# Designing a minibinder against bacterial NADH-quinone oxidoreductase subunit C

A tryptophan in a loop of bacterial NADH-quinone oxidoreductase subunit C lies against two helices of the starting design, an 88-residue minibinder. The site continues across a helical stretch of the target to a group of phenylalanines on its strands. All structures and binding outcomes here come from computation, and none is measured.

Target sequence: MSFRIYNILADRFGKDTLLYFDDTLNPYIQVAPELIQTLCIFMRYNPALKFSFLFSLCGVDYPEKNQITMVYHLFSMKQKMLWVLKTSVRREHPELESIESVWKTAGWFEREIYDLLGVKFTNHSNMKRLLLPDGWVGHPLRKDYEEPLFYHDMETSRHRVS

Starting binder: SHPVDVIAERFNEKELIELLIFLAWLHEETDNPAVGLMTLGFNHYMKAKGERKEKIREVLKKFFSQATEKEKKMIEEFVEYILKEQNQ

Co-folded model of the target and the binder:
Amino acid sequence: MSFRIYNILADRFGKDTLLYFDDTLNPYIQVAPELIQTLCIFMRYNPALKFSFLFSLCGVDYPEKNQITMVYHLFSMKQKMLWVLKTSVRREHPELESIESVWKTAGWFEREIYDLLGVKFTNHSNMKRLLLPDGWVGHPLRKDYEEPLFYHDMETSRHRVS
Amino acid sequence: SHPVDVIAERFNEKELIELLIFLAWLHEETDNPAVGLMTLGFNHYMKAKGERKEKIREVLKKFFSQATEKEKKMIEEFVEYILKEQNQ
């Protein structure tokens, strides 16, 4: 199933623009930040795809790689499938196109990422720091993201570390 | 009992993901900031532990209180649906 989705994306965007990781418990596609909005539009509105819901978006700080990675978690009712997109920006000038116009929930996730990690989302309707109550996020300078647990619920035994 | 408390005490990880998808849909349909903030908050709730998890739970109750009566009812019905599925 994931391979069919990848082929649709590869046909539209070219295989050279997409890095497909299908041999993990959590298959995903990584793309350049310049393509993220166009890819998201296609994934939401293409009749064969219809990833109509963004239910999670987080930033992961990789100081050792000098990058911040955005992780997008999508769901399609038509495909009955969860999907992950990743894109990375340089930590010195962390900027990419907002996807608020694609999914309304993105606006809140993007404001939080801006507040916690300093990533600027261009064309966001209200790019301001998201002032949340105490205890909302543990340590704002630390990442609390666990790599894609959302894709383990079909094989719950895979939550165990061996 | 408060729907946020029921979610916190009774939902497993899979059911929390289903909740996130439901809230994302509800936010698309209603465009209420409260629903969007609940979606964000439950994402953090899933990752949190200990005292931070309890603090997020209380913040989520505040966001729930800012939802419309229709939205609250839809969330309550979703919670009841999940609990019914648990009791198979």

Mutations always refer to the binder. Each trial modifies the best design so far, called the reference, and is compared with it.

Trial 1. L37→V + L40→Q is strongly disfavored by the calculation. In helix 3, L37 rests on target W108, and L40 on target F109, E112 and W136. Valine keeps W108 and reaches W136. Glutamine loses W136 but hydrogen-bonds to E112 and the W108 backbone. These bonds may not repay burying an amide among aromatic rings, though the valine could share the blame.

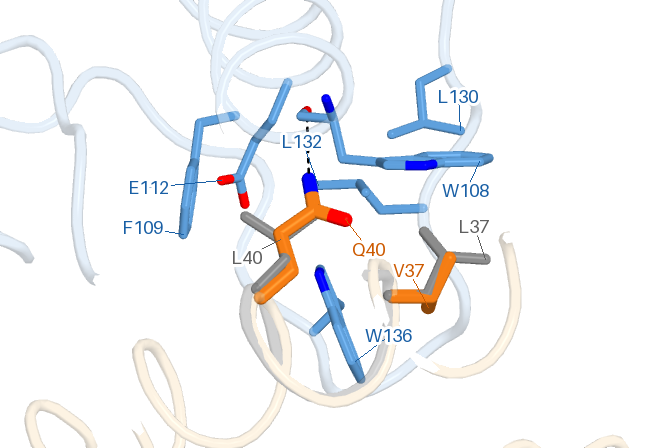
L37→V + L40→Q near target W108, F109, E112 and W136, with old side chains gray, new ones orange and target residues blue. Only one of the repeated predictions is pictured each time, with dashes for its possible hydrogen bonds; the text goes by what most predictions agree on, which may be fewer bonds.

Trial 2. With L40→K + K55→Y, predicted affinity falls sharply. No reliable binding mode emerges. K55, in helix 4, only grazes target D134 and G135, so the likelier cause is a charge replacing the leucine beside target F109 and W136.

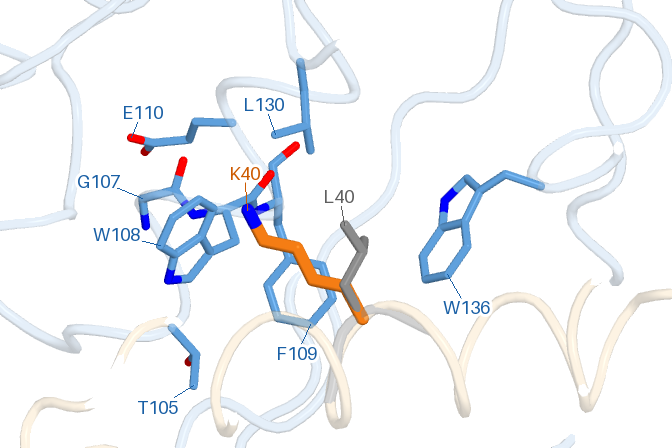
L40→K overlaid on the reference pose, near target W108, F109 and W136.

Trial 3. L40→N + R52→Y is predicted to be very damaging. The binder's placement becomes uncertain. Asparagine is short and polar for the leucine's aromatic surroundings. In helix 4, R52 lies against target G138 and forms a salt bridge with target D144, which tyrosine cannot reproduce. Either change could matter.

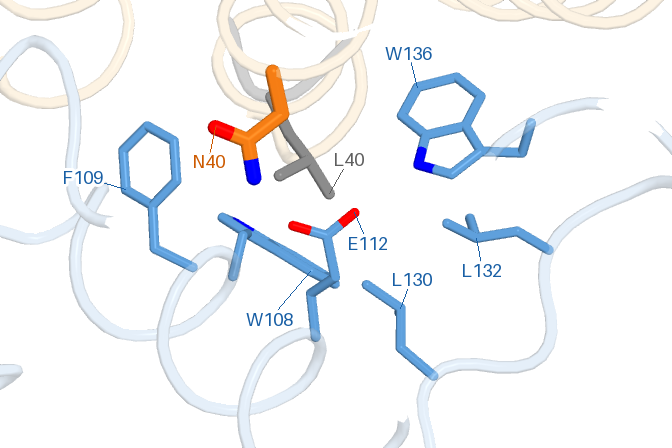
L40→N overlaid on the reference pose, near target W108, F109, E112 and W136.

Trial 4. The calculation strongly disfavors E28→Y + R52→W. E28, in helix 2, forms a salt bridge with target R44 and both packs against and hydrogen-bonds with target K104. The pair replaces the binder's charged partners for R44 and D144 with bulky rings, which may explain why no convincing complex forms.

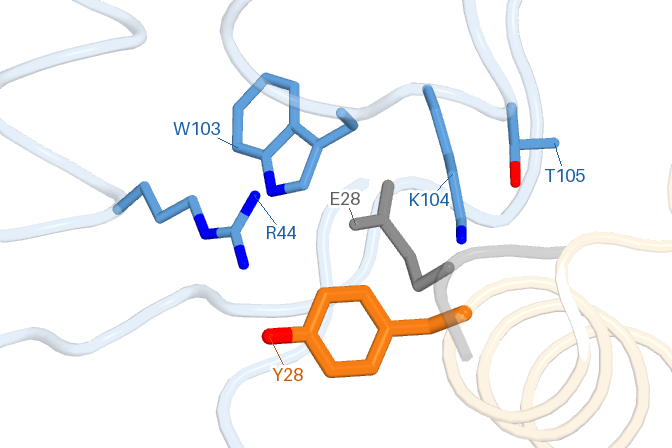
E28→Y with target R44, W103, K104 and T105.

Trial 5. L40→R + G41→H brings a steep fall in predicted affinity. The model cannot place this variant with confidence. Arginine puts a long, charged chain in the leucine's spot, while histidine adds bulk in helix 3 where glycine just brushes target W136. Both burial of charge and crowding are plausible causes.

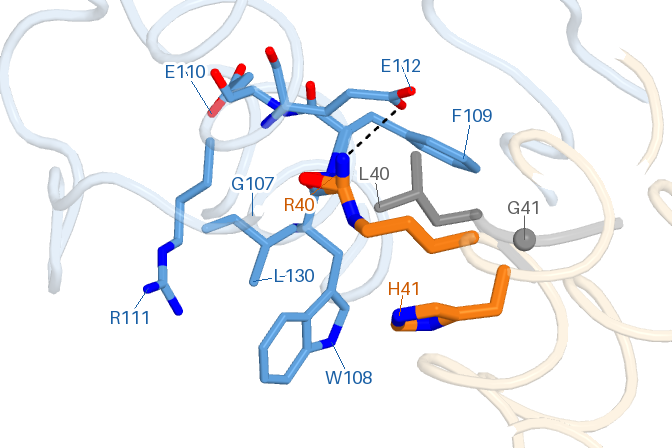
L40→R + G41→H near target W108, F109 and E112.

Trial 6. E28→R + K47→H is predicted to be highly damaging. There is no dependable pose to inspect. Arginine would set a positive charge beside target R44 and K104, probably turning attraction into repulsion. Histidine may also disturb the contact that K47, in helix 3, makes with target Y145.

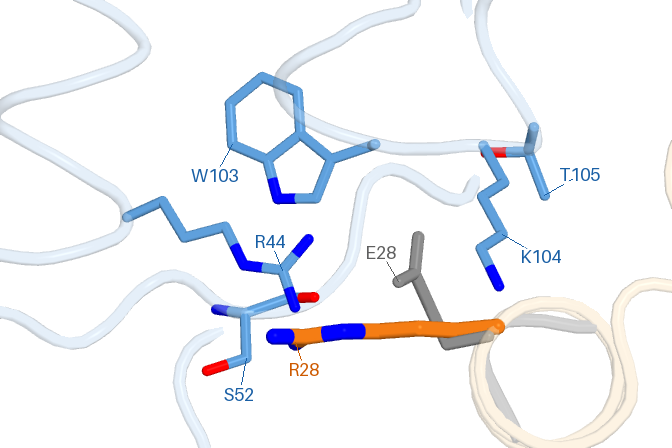
E28→R overlaid on the reference pose, near target R44 and K104.

Trial 7. Predicted affinity drops a long way with I21→E + D31→I. The binding mode is unresolved. I21, in helix 2, nestles against target F53, F55 and F75, where a carboxylate would be costly to strip of water. The loop mutation also removes an acid lying against target K104.

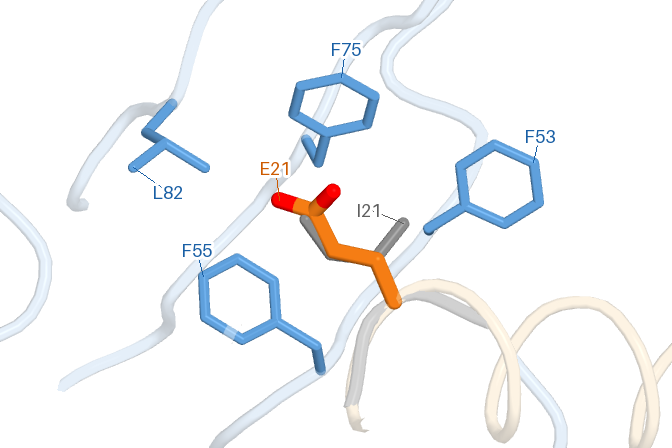
I21→E overlaid on the reference pose, near target F53, F55, F75 and L82.

Trial 8. I21→L is disfavored by the calculation. Leucine touches the same phenylalanines, but binder W25 loses target F53. New contacts, from binder E13 to target F150 and from binder I17 to target Y151 and M154, do not compensate. Since the two residues are isomers, side-chain shape appears to matter here.

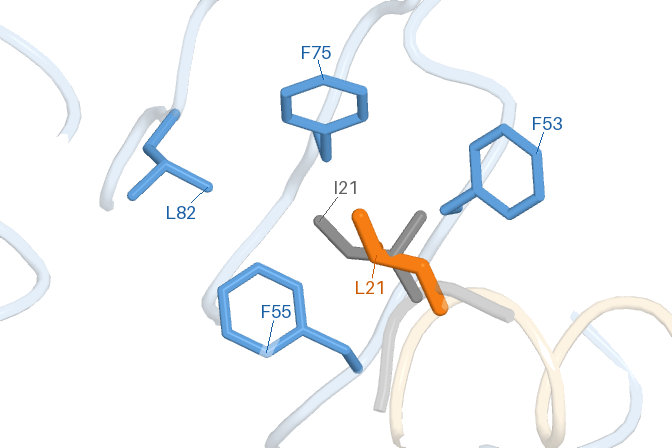
I21→L with target F53, F55, F75 and L82.

Trial 9. L20→G + I56→F is predicted to do severe damage. L20, in helix 2, covers target F55, which glycine scarcely reaches. I56, in helix 4, lies on target W136, whereas phenylalanine finds no lasting partner. Hydrophobic packing is lost in both places, and glycine may also loosen the helix.

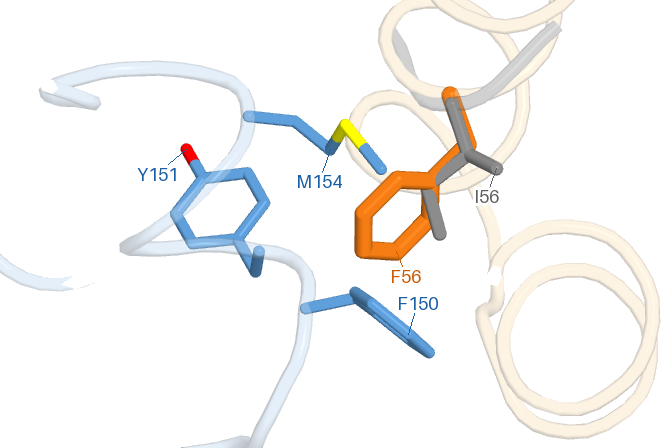
I56→F with the old binder overlaid on the new pose, near target F150, Y151 and M154.

Trial 10. For E13→R + P33→S, predicted affinity is far lower. No trustworthy pose results. E13, in helix 2, has no persistent target contact, while P33, in helix 3, sits on target W108. Proline rings pack well on tryptophan, so serine may forfeit useful contact, although the charge reversal could contribute.

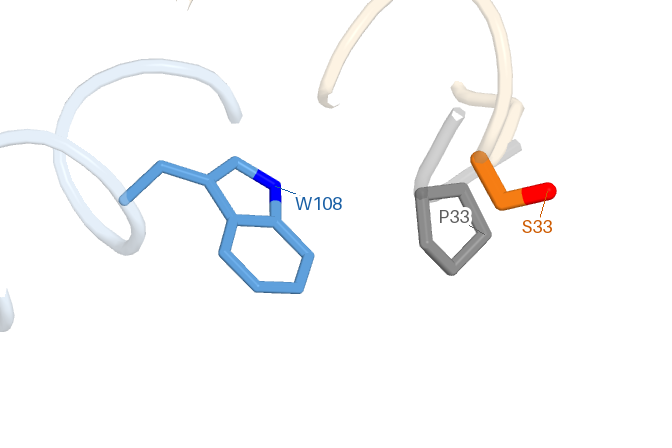
P33→S overlaid on the reference pose, beside target W108.

Trial 11. H27→D + F63→M is predicted to be tolerated, with essentially no change. H27, in helix 2, packs against target K104 and T105; aspartate instead hydrogen-bonds to target W108 and, through its backbone, to K104. In helix 4, methionine only skims target P133 and W136, where F63 rests on W136. Gains and losses may cancel. The starting design remains the reference.

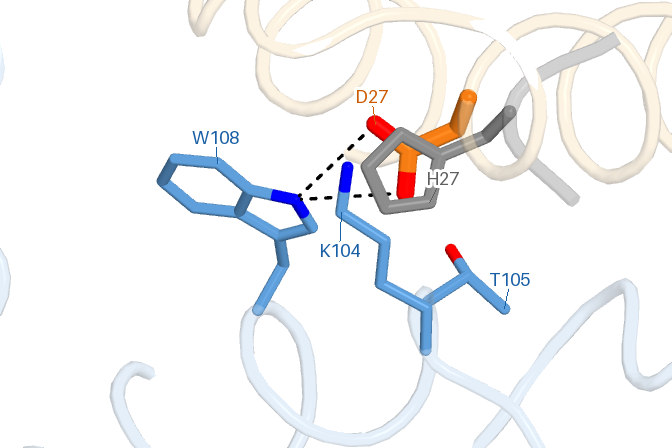
H27→D with target K104, T105 and W108.

Trial 12. N32→S + M46→K is favored by the calculation. Loop position 32 has no steady target contact before or after. In helix 3, lysine gives up the methionine's packing on target F150. The contacts do not explain the gain. Both mutations enter the reference.

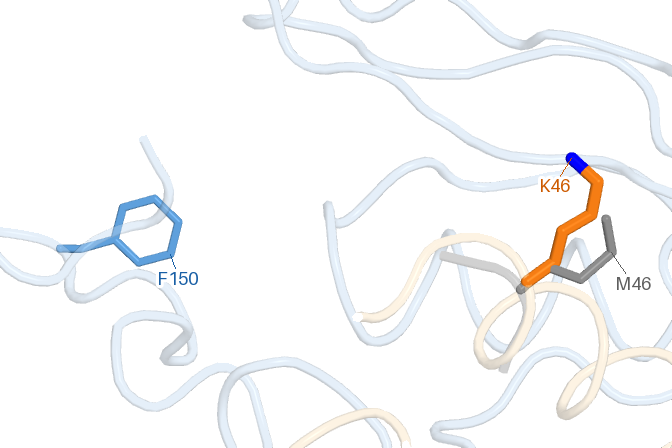
M46→K with target F150.

Trial 13. E28→V makes predicted affinity fall steeply. This single mutation is enough to leave the binder without a credible pose. Valine can neither pair with target R44 nor offer a side-chain hydrogen bond to the backbone of target K104. Losing those interactions would also account for the tyrosine and arginine results.

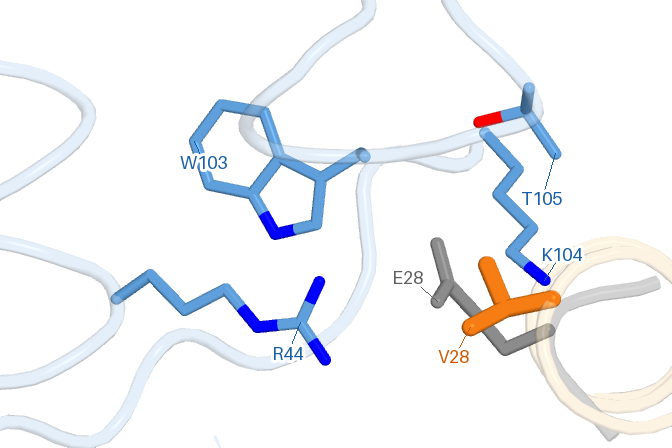
E28→V overlaid on the reference pose, near target R44 and K104.

Trial 14. E18→A + Y45→L is predicted to be advantageous. Neither position, in helices 2 and 3 respectively, holds a target contact before or after. Elsewhere, binder H27 and L40 gain packing on target W108 and binder T39 on target F109, while binder D31 leaves target K104. The effect is presumably indirect, perhaps through how the helices settle. This variant becomes the reference.

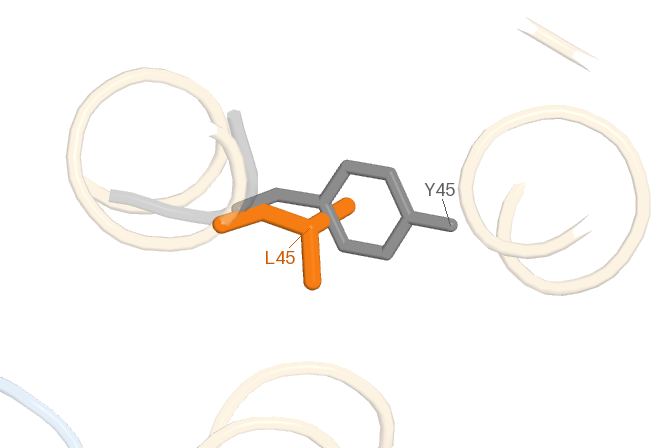
Y45→L, with no target residue close enough to be drawn.

Trial 15. With H27→L, predicted affinity rises. Leucine keeps target K104 and T105 but loses the histidine's packing and hydrogen bond with target W108. The pose shifts: binder D31 returns to K104 with a salt bridge, while binder N43 loses its hydrogen bond to the target F55 backbone and its packing on target S56. The gain may owe more to this reseating than to the leucine's own contacts. H27→L is carried forward.

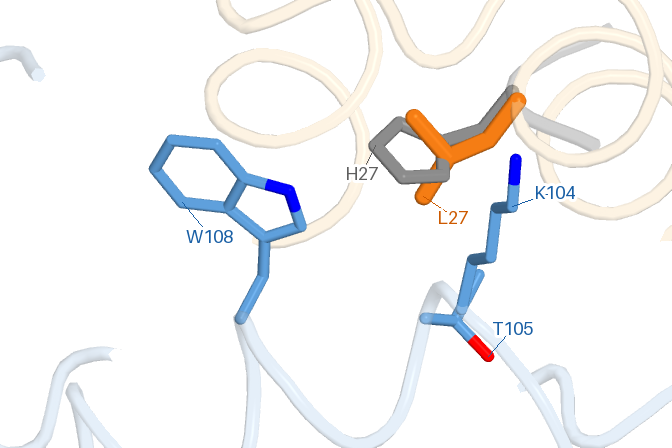
H27→L with target K104, T105 and W108.

Trial 16. I21→F + L40→T is heavily disfavored by the calculation. Phenylalanine keeps target F55 and F75, but it and binder A24 and W25 all lose target F53. Threonine retains the leucine's partners, target W108, F109 and E112, with less nonpolar surface, and binder H44 loses its hydrogen bond to target W136. Both patches probably fit less well, despite some new packing elsewhere.

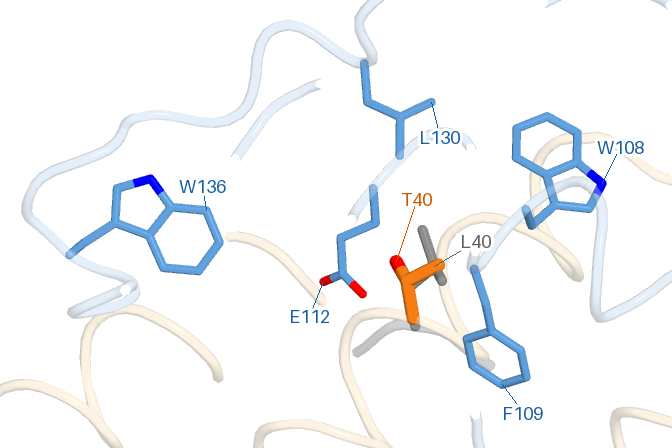
L40→T with target W108, F109, E112, L130 and W136.

Trial 17. I21→F + V59→E is predicted to be damaging. Phenylalanine now reaches target F53, F55 and F75, yet binder A24 and W25 again lose F53, suggesting that the ring displaces its neighbors. In helix 4, glutamate keeps the valine's contacts with target P133 and W136 but brings charge to a nonpolar surface. Their separate effects are unknown.

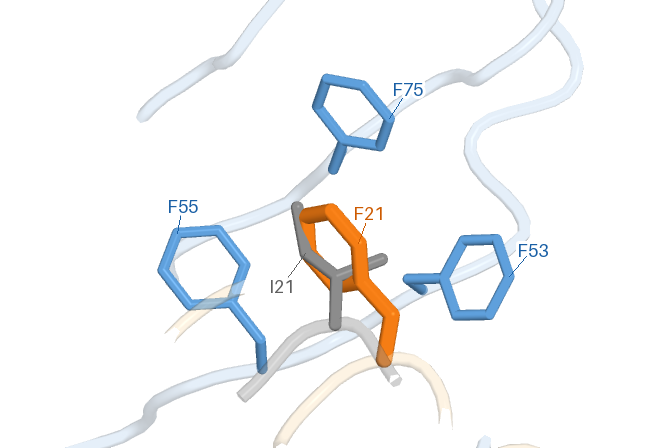
I21→F with target F53, F55 and F75.

The best design is that of trial 15, carrying E18→A + H27→L + N32→S + Y45→L + M46→K. Its predicted affinity is far above that of the start, and its interface is modelled with confidence.

Final binder: SHPVDVIAERFNEKELIALLIFLAWLLEETDSPAVGLMTLGFNHLKKAKGERKEKIREVLKKFFSQATEKEKKMIEEFVEYILKEQNQ

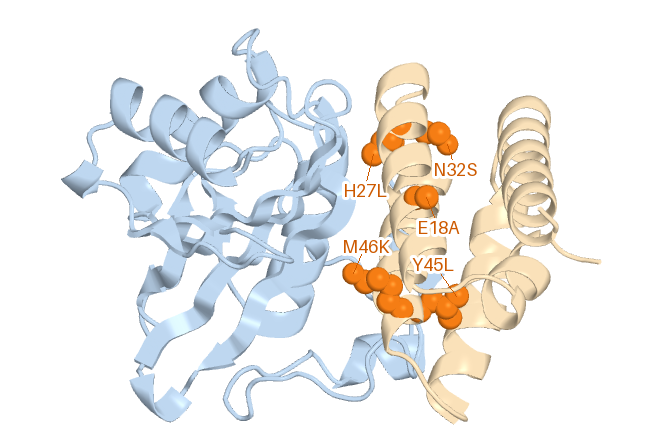
The final complex, with the target pale blue, the binder pale orange and side chains that differ from the start as orange spheres.

The predictions favor hydrophobic cover for the target's aromatic patches, with a polar anchor alongside. Target F53, F55 and F75 take binder I21, supported by I17, L20, A24 and W25. Isoleucine does better than leucine at 21, and variants with phenylalanine or glutamate there fare worse. Target W108 and F109 take binder P33, L37, T39 and L40, while target W136 meets binder H44, V59 and F63. Every polar or charged replacement of L40 accompanies a large predicted loss, though always alongside a second mutation.

The anchor is binder E28, facing target R44 and K104, with binder D31 also pairing with K104. Nearby, the calculation prefers leucine to histidine at 27. Binder N43 and H44 supply hydrogen bonds to target S56 and E112, respectively, but are untested. The predictions argue against removing the acid at 28, burying charge among the aromatic rings, or shrinking the side chains that cover them, and they leave room for gains at positions outside the interface.